# Side-chain substitutions in a minibinder against a Burkholderiales PIN domain

The target was a PIN domain-containing protein from Burkholderiales, possibly one domain of a longer chain.

Target sequence: MIYVDTTVIAALLMQEPNSAAAASWYTASEDELVSSVWTMTEFSQVLGWKQRSQQLNADQARSVWDCFQRLIGNDLRLLPLDALDYHRASQTAQDPASQLSASEALHLACAERAHAQGVATLNEALARQAQKLKIKPVPLTA

The site was mostly helical, running from Leu12, Leu13 and Met14 across Tyr26, Val64 and Cys67 to Arg70 and Asp75. A 93-residue minibinder met it mainly through its second and third helices.

Starting binder: MSKEEVALLIERIVEELIEKYRKEAYERVERALDKGELLEIVKIDFTNKVRKEIKRRYGDLGSENIKKLKRKSSMKFLELIEEIIEEIRRRRR

Folding the sequences together gives this model.
Amino acid sequence: MIYVDTTVIAALLMQEPNSAAAASWYTASEDELVSSVWTMTEFSQVLGWKQRSQQLNADQARSVWDCFQRLIGNDLRLLPLDALDYHRASQTAQDPASQLSASEALHLACAERAHAQGVATLNEALARQAQKLKIKPVPLTA
Amino acid sequence: MSKEEVALLIERIVEELIEKYRKEAYERVERALDKGELLEIVKIDFTNKVRKEIKRRYGDLGSENIKKLKRKSSMKFLELIEEIIEEIRRRRR
């Protein structure tokens, strides 16, 4: 089981610097892929920001959203959040050594509670913290 | 069937799928470039379309062999789509 965060989903579905590496990893993966219901909300915010910054037009954003819904229906299972995830995330987010935002801490907490064997993320701080918890970061750099 | 025979069967199925869908992949990429659709979406959608076809047609291979077939097919289709993108861009210069 590999937990996939919002940064990787964005690279899969939009033009990002690591899109080729993300696509290569995704197509070669034999693992069960999961994320969280938090990812749906965060990805929606990314689409809103991409439109406000004129990186996507409305038609493109709609196509990305529709593709994300198909991805959830086929290959990516969204895990529900638990109150324990928020509690664990608050501990990590308060730790100045973690360098995680609230969003990143919540992804890590969900991956930890789900007993994910690995994490797919383009966020270096999240990858480092996951590694400390023996959640293996997947190689996504070309 | 032996491991070697299964591997050869999977390679043959991948080649047949590539030939079956080559024209459709070309047309899909061409439409995306004409309409300004994100090529990332084309890659993911086509990959998932092929994976659904595999599940429908080859469900009797067993779950482990289906996983291998899906992985190898998806990698080959990603390569095909990249080649098509480069071919169309080269033609349009």
């Amino acid at each position: 089981m590999i937990y996939v965060d919002t940064t990787v989903i964005a690279a899969l579905l939009m033009q990002e610097p690591n899109s080729a590496a993300a696509a290569s990893w995704y197509t070669a993966s034999e693992d069960e892929l999961v994320s969280s219901v938090w990812t749906m909300t965060e990805f929606s915010q990314v689409l809103g920001w991409k439109q406000r910054s004129q990186q996507l037009n409305a038609d493109q954003a709609r196509s990305v959203w529709d593709c994300f819904q198909r991805l959830i229906g086929n290959d990516l299972r969204l895990l529900p959040l638990d109150a324990l995830d928020y509690h664990r995330a608050s501990q990590t987010a308060q730790d100045p050594a973690s360098q995680l935002s609230a969003s990143e801490a919540l992804h890590l907490a969900c991956a930890e509670r789900a007993h994910a064997q690995g994490v797919a993320t383009l966020n270096e701080a999240l990858a480092r913290q996951a590694q400390k918890l023996k959640i293996k970061p997947v190689p996504l750099t070309a | 069937m032996s491991k070697e025979e299964v591997a050869l069967l999977i390679e043959r199925i991948v080649e047949e799928l590539i030939e079956k869908y080559r024209k459709e992949a070309y047309e899909r990429v061409e439409r995306a470039l004409d309409k300004g659709e994100l090529l990332e979406i084309v890659k993911i959608d086509f990959t998932n379309k092929v994976r659904k076809e595999i599940k429908r047609r080859y469900g009797d291979l067993g779950s482990e062999n289906i996983k291998k077939l899906k992985r190898k097919s998806s990698m080959k289709f990603l390569e095909l789509i990249e080649e098509i993108i480069e071919e169309i861009r080269r033609r349009r210069r």

Every structure and binding effect here was computed, and none was measured. Each design was built on and compared with the template, meaning the best binder up to that point. Substitutions always refer to the binder.

## Design 1: Leu38→Ile, Ile44→Thr, Leu78→Met

Loop residue Leu38 rested on the target's Met14 and Leu56, Ile44 on its Leu12, Leu13, Tyr26 and Cys67, and Leu78 on its Thr27. Predicted affinity was much lower, with no reliable bound structure. Polar threonine may have suited that greasy patch poorly, but the three effects could not be separated.

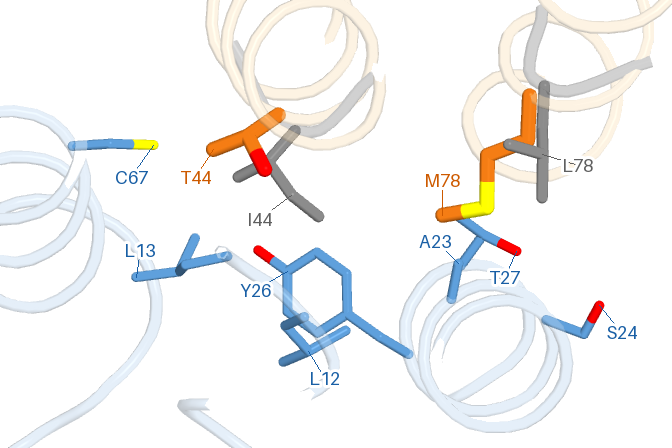
Ile44→Thr and Leu78→Met near target Leu12, Leu13, Tyr26 and Thr27, with old side chains gray, new ones orange and target residues blue. Only one of the repeated predictions is pictured each time, with dashes for its possible hydrogen bonds; the discussion ignores those that don't recur across predictions.

## Design 2: Gly36→Pro

Gly36, in the same loop, made a backbone hydrogen bond to the target's Gln60. Proline was predicted to impair binding severely, and the complex became uncertain. It lacks an amide hydrogen and cannot adopt many of glycine's backbone angles, so it may have distorted the loop.

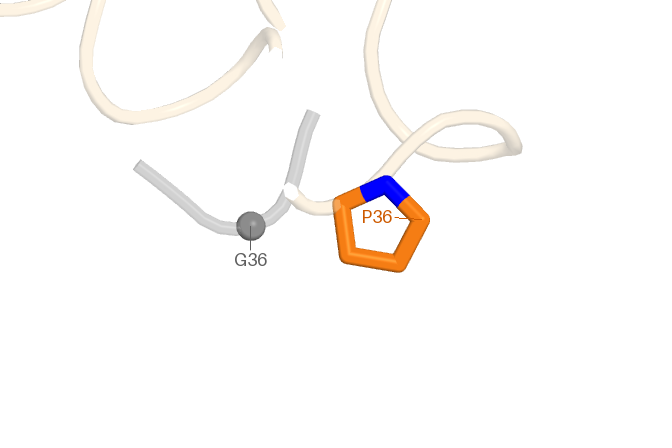
Gly36→Pro, with no target residue near enough to draw.

## Design 3: Ile41→Arg

From helix 2, Ile41 lay against the target's Ser63, Val64 and Cys67. With arginine, predicted affinity fell sharply and no dependable placement emerged. A long, charged side chain probably fitted badly on this largely nonpolar surface.

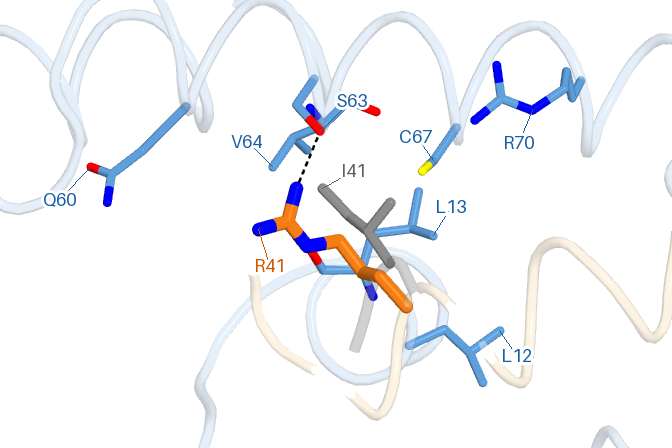
Ile41→Arg beside target Ser63, Val64 and Cys67.

## Design 4: Ile44→Gly, Asp45→Glu, Arg71→Tyr

Ile44 covered the hydrophobic patch, Asp45 formed a salt bridge with the target's Arg70, and Arg71 in helix 3 touched the target's Ala28 and Glu30. The combination was predicted to impair binding greatly, leaving its contacts unresolved. Glycine removes side-chain packing and destabilizes helices, although either of the other substitutions could have contributed.

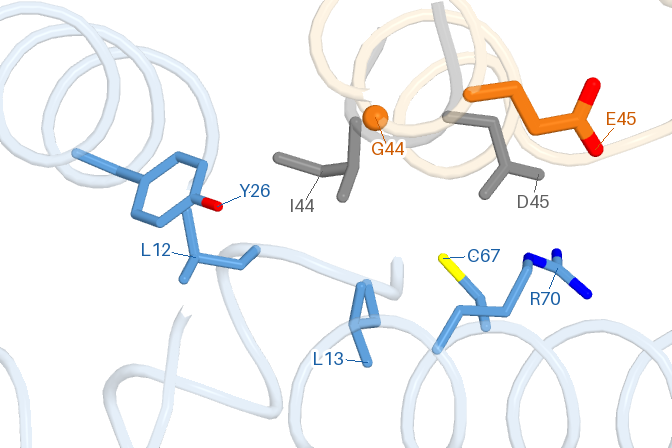
Ile44→Gly and Asp45→Glu near target Leu13, Tyr26, Cys67 and Arg70.

## Design 5: Ile44→Leu

Here only Ile44 changed, at its seat on the target's Leu12, Leu13, Tyr26 and Cys67. Predicted affinity was lower, and the binder's position was doubtful. Leucine has the same size and similar hydrophobicity but branches farther from the backbone, suggesting that shape mattered here.

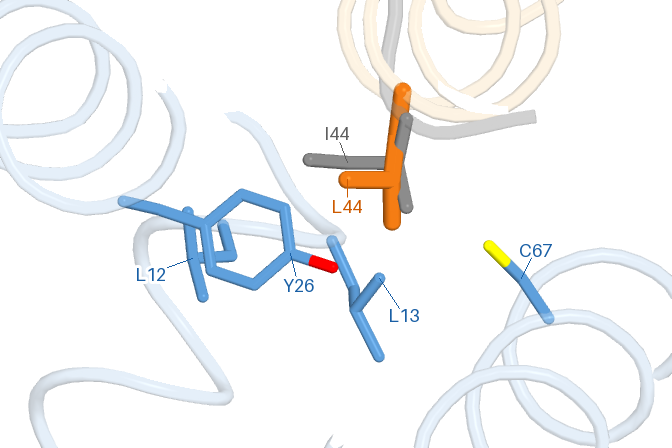
Ile44→Leu among target Leu12, Leu13, Tyr26 and Cys67.

## Design 6: Asp45→Asn

Asp45, the partner of the target's Arg70, became its neutral amide. This was predicted to impair binding heavily and gave no trustworthy complex. Since the two side chains are nearly the same shape, the lost charge was the likely cause.

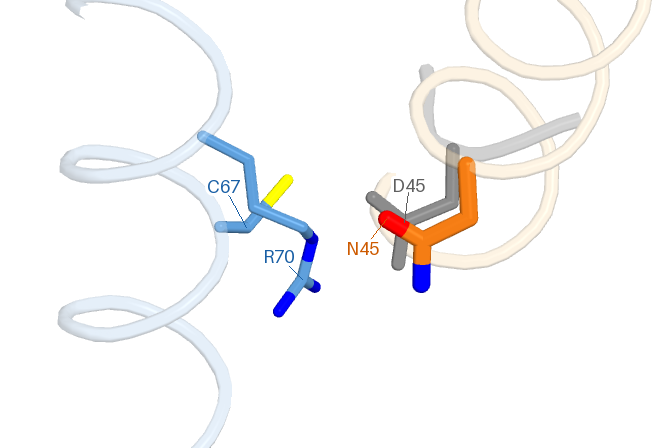
Asp45→Asn near target Cys67 and Arg70.

## Design 7: Asp45→Gln, Thr47→Phe, Ser74→Ala

Asp45 paired with the target's Arg70, while Thr47 and Ser74 both touched the target's Thr27. Predicted affinity dropped a long way, and the interface could not be placed. Losing the acid might have sufficed, as in design 6, though a bulky phenylalanine could also have crowded the surface.

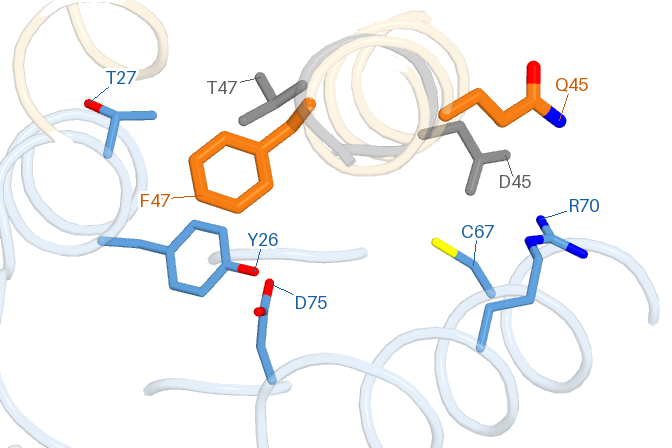
Thr47→Phe and Asp45→Gln near target Tyr26, Thr27 and Arg70.

## Design 8: Asn48→Lys

Asn48, in helix 2, hydrogen-bonded to the target's Tyr26. Lysine left predicted affinity far lower, without a credible binding mode. It may have brought a positive charge too close to the target's Arg70 and nonpolar Leu71.

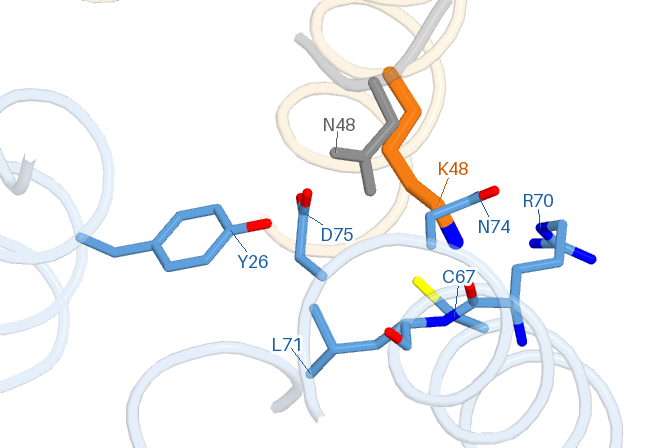
Asn48→Lys near target Tyr26, Arg70, Leu71 and Asp75.

## Design 9: Glu40→Tyr

Early in helix 2, Glu40 leaned on the target's Leu13, Met14 and Gln15. Tyrosine was predicted to impair binding badly. No firm contacts could be assigned, but a rigid ring may have been too bulky against this stretch of the target.

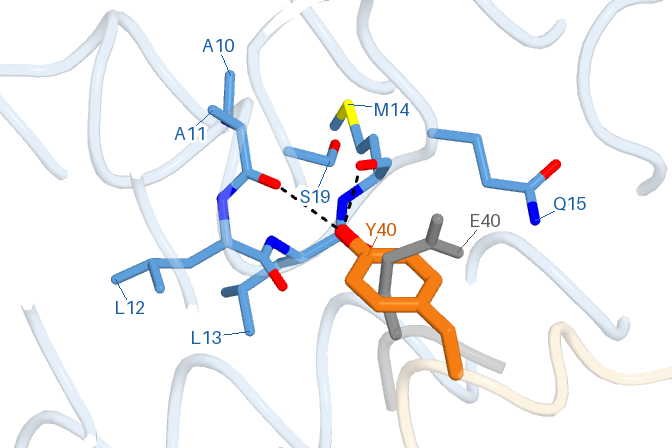
Glu40→Tyr beside target Leu13, Met14 and Gln15.

## Design 10: Arg51→Val, Lys52→Gln, Arg71→Trp

Arg51 hydrogen-bonded to the backbone of the target's Thr27 and formed a salt bridge with its Asp75. Lys52 touched the target's Asn74, and Arg71 its Ala28 and Glu30. Predicted affinity was much lower and the bound arrangement unclear. Removing three positive charges, two near target acids, was a plausible cause, with no single substitution identifiable as responsible.

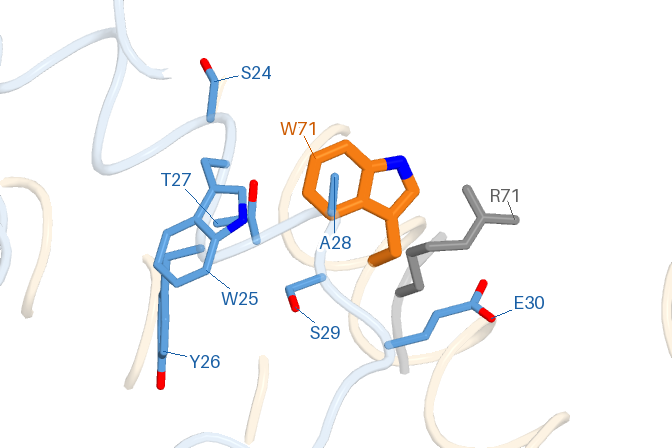
Arg71→Trp near target Ala28 and Glu30.

## Design 11: Glu40→Ala

Alanine trimmed away most of the side chain that met the target's Leu13, Met14 and Gln15. It was predicted to impair binding, though less than tyrosine, and again the complex was unreliable. A methyl group probably offered too little contact and could make no hydrogen bonds.

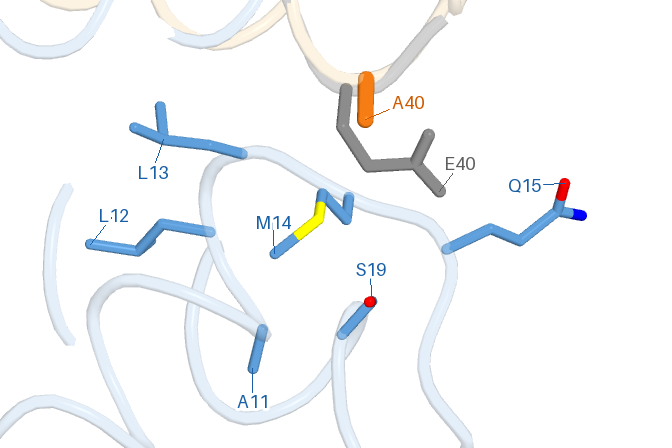
Glu40→Ala facing target Leu13, Met14 and Gln15.

## Design 12: Leu38→Asp, Lys52→Ala, Leu78→Phe

Leu38 sat on the target's Met14 and Leu56, Lys52 on its Asn74, and Leu78 on its Thr27. Predicted affinity was essentially unchanged, so the template stayed.

Asp38 hydrogen-bonded to the target's Gln15, Ala52 still touched Asn74, and Phe78 reached Ala23 as well as Thr27. Elsewhere, binder Ile44, Asp45 and Asn48 gained contacts, while Gly36 lost its hydrogen bond and Glu40 left the target's Leu13 and Met14. Gains and losses may have cancelled.

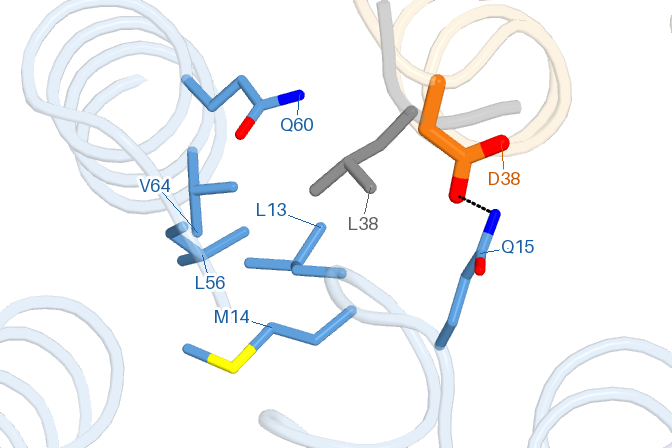
Leu38→Asp near target Met14, Gln15 and Leu56.

## Design 13: Arg51→Lys

Arg51 linked the target's Thr27 backbone and Asp75 side chain. With lysine, predicted affinity was higher, and this became the template. Lys51 kept the positive charge but only grazed the target's Tyr26, Thr27 and Asp75, so the contacts did not explain the gain.

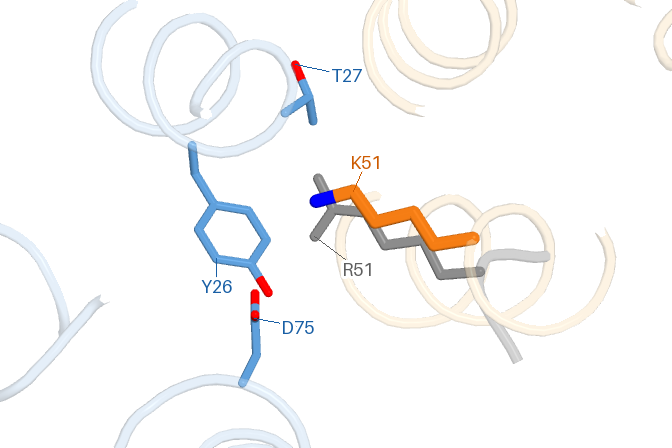
Arg51→Lys near target Tyr26, Thr27 and Asp75.

## Design 14: Glu40→Trp

In the Lys51 template, Glu40 still lay along the target's Leu13, Met14 and Gln15. Tryptophan was predicted to impair binding severely and yielded no convincing complex. Like tyrosine, it suggested there was little room for an aromatic ring.

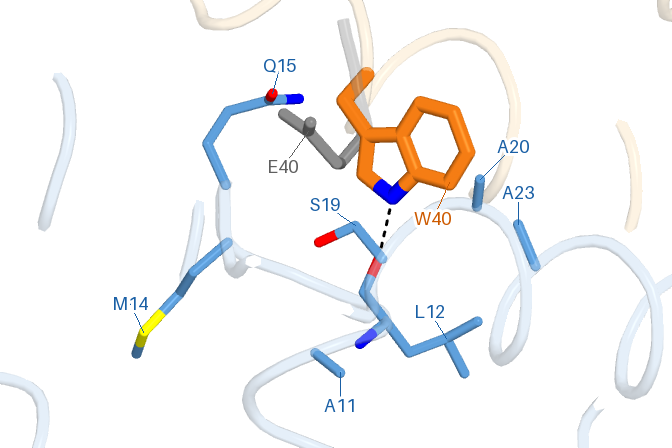
Glu40→Trp near target Met14, Gln15 and Ser19.

## Design 15: Glu40→Asn

A shorter, neutral amide replaced Glu40 against the target's Leu13, Met14 and Gln15. Predicted affinity stayed about level, and the substitution was not carried forward.

Asn40 hydrogen-bonded to the target's Met14 backbone and Ser19. Binder Glu37 gained a hydrogen bond to the target's Ser63, while Thr47 lost touch with the target's Thr27. Position 40 apparently needed a modestly sized polar group more than a charge.

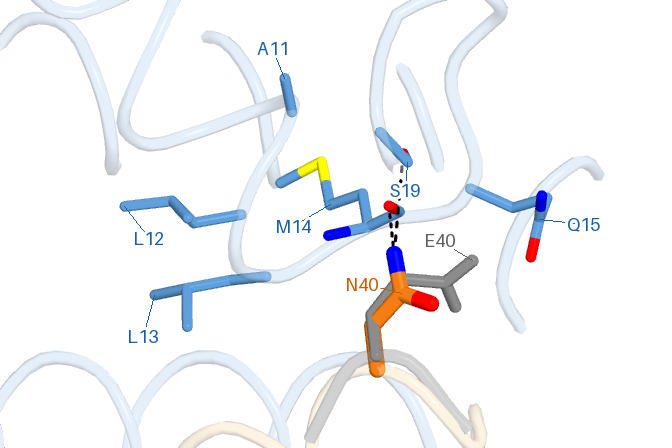
Glu40→Asn beside target Met14 and Ser19.

## Design 16: Asn48→Leu

Leucine replaced Asn48, whose amide had hydrogen-bonded to the target's Tyr26. It was predicted to improve binding greatly and joined Lys51 in the template.

Leu48 nestled against the target's Arg70, Leu71 and Asp75. Binder Ile41 traded the target's Ser63 for Leu13, and Thr47 left the target's Thr27. Covering Leu71 and the hydrocarbon parts of its charged neighbours was probably worth more than the hydrogen bond, which would also fit lysine's poor showing here.

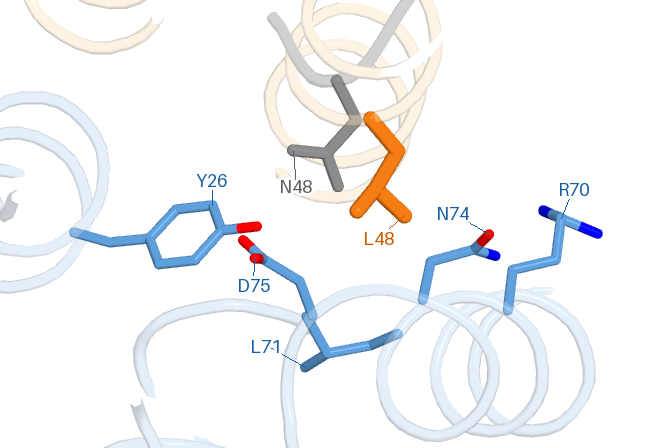
Asn48→Leu near target Tyr26, Arg70, Leu71 and Asp75.

## Design 17: Ile41→Val, Met75→Gln, Arg93→Ala

Ile41 now touched the target's Leu13, Val64 and Cys67, Met75 touched its Ala28, and C-terminal Arg93 had no lasting contact. Together, the substitutions gave a higher predicted affinity, and all three were kept.

Val41 retained the target's Val64 and Cys67 but gave up Leu13, Gln75 reached both Thr27 and Ala28, and Ala93 remained off the interface. Binder Glu37 also settled against the target's Ser63. Valine preserved a branched, nonpolar side chain and glutamine broadened a contact, but neither could be credited alone.

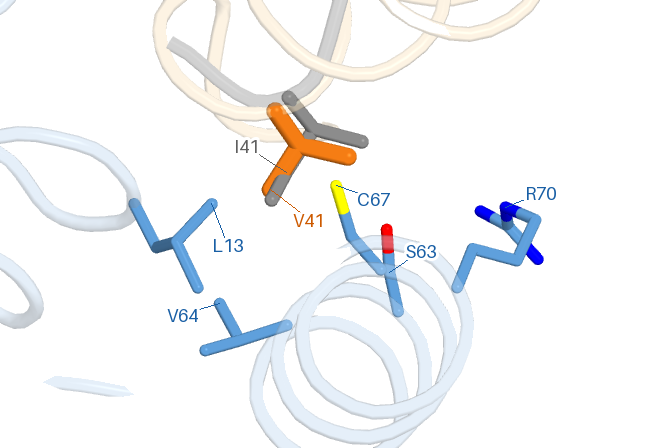
Ile41→Val near target Leu13, Val64 and Cys67.

## The resulting binder and what the target favors

Design 17 was the best overall, carrying Ile41→Val, Asn48→Leu, Arg51→Lys, Met75→Gln and Arg93→Ala. Its predicted affinity was far higher than the starting binder's, and its interface was modelled with confidence.

Final binder: MSKEEVALLIERIVEELIEKYRKEAYERVERALDKGELLEVVKIDFTLKVKKEIKRRYGDLGSENIKKLKRKSSQKFLELIEEIIEEIRRRRA

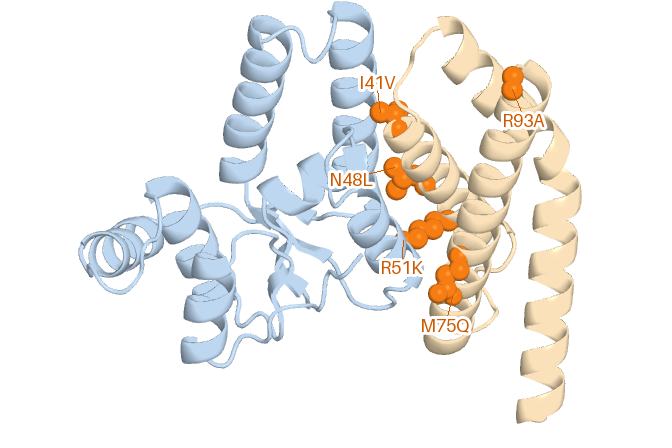
The final complex, with the target pale blue, the binder pale orange and side chains that differ from the start as orange spheres.

The predictions favored a nonpolar strip along binder helix 2: valine or isoleucine at 41 against the target's Val64 and Cys67, isoleucine at 44 against Leu12, Leu13, Tyr26 and Cys67, and leucine at 48 against Leu71. The last of these gave the largest predicted gain.

Around that strip, they favored glycine at 36, glutamate or asparagine at 40, aspartate at 45 opposite the target's Arg70, and lysine at 51, which formed a salt bridge with the target's Asp75 in the final model. Binder Arg71, Ser74, Gln75 and Leu78 covered the target's Ala23, Thr27, Ala28 and Glu30, though none of those positions was varied alone.

The substitutions to avoid, on these predictions, were proline at 36, aromatics or alanine at 40, long positive side chains at 41 or 48, loss of the charge at 45, and even the conservative switch to leucine at 44.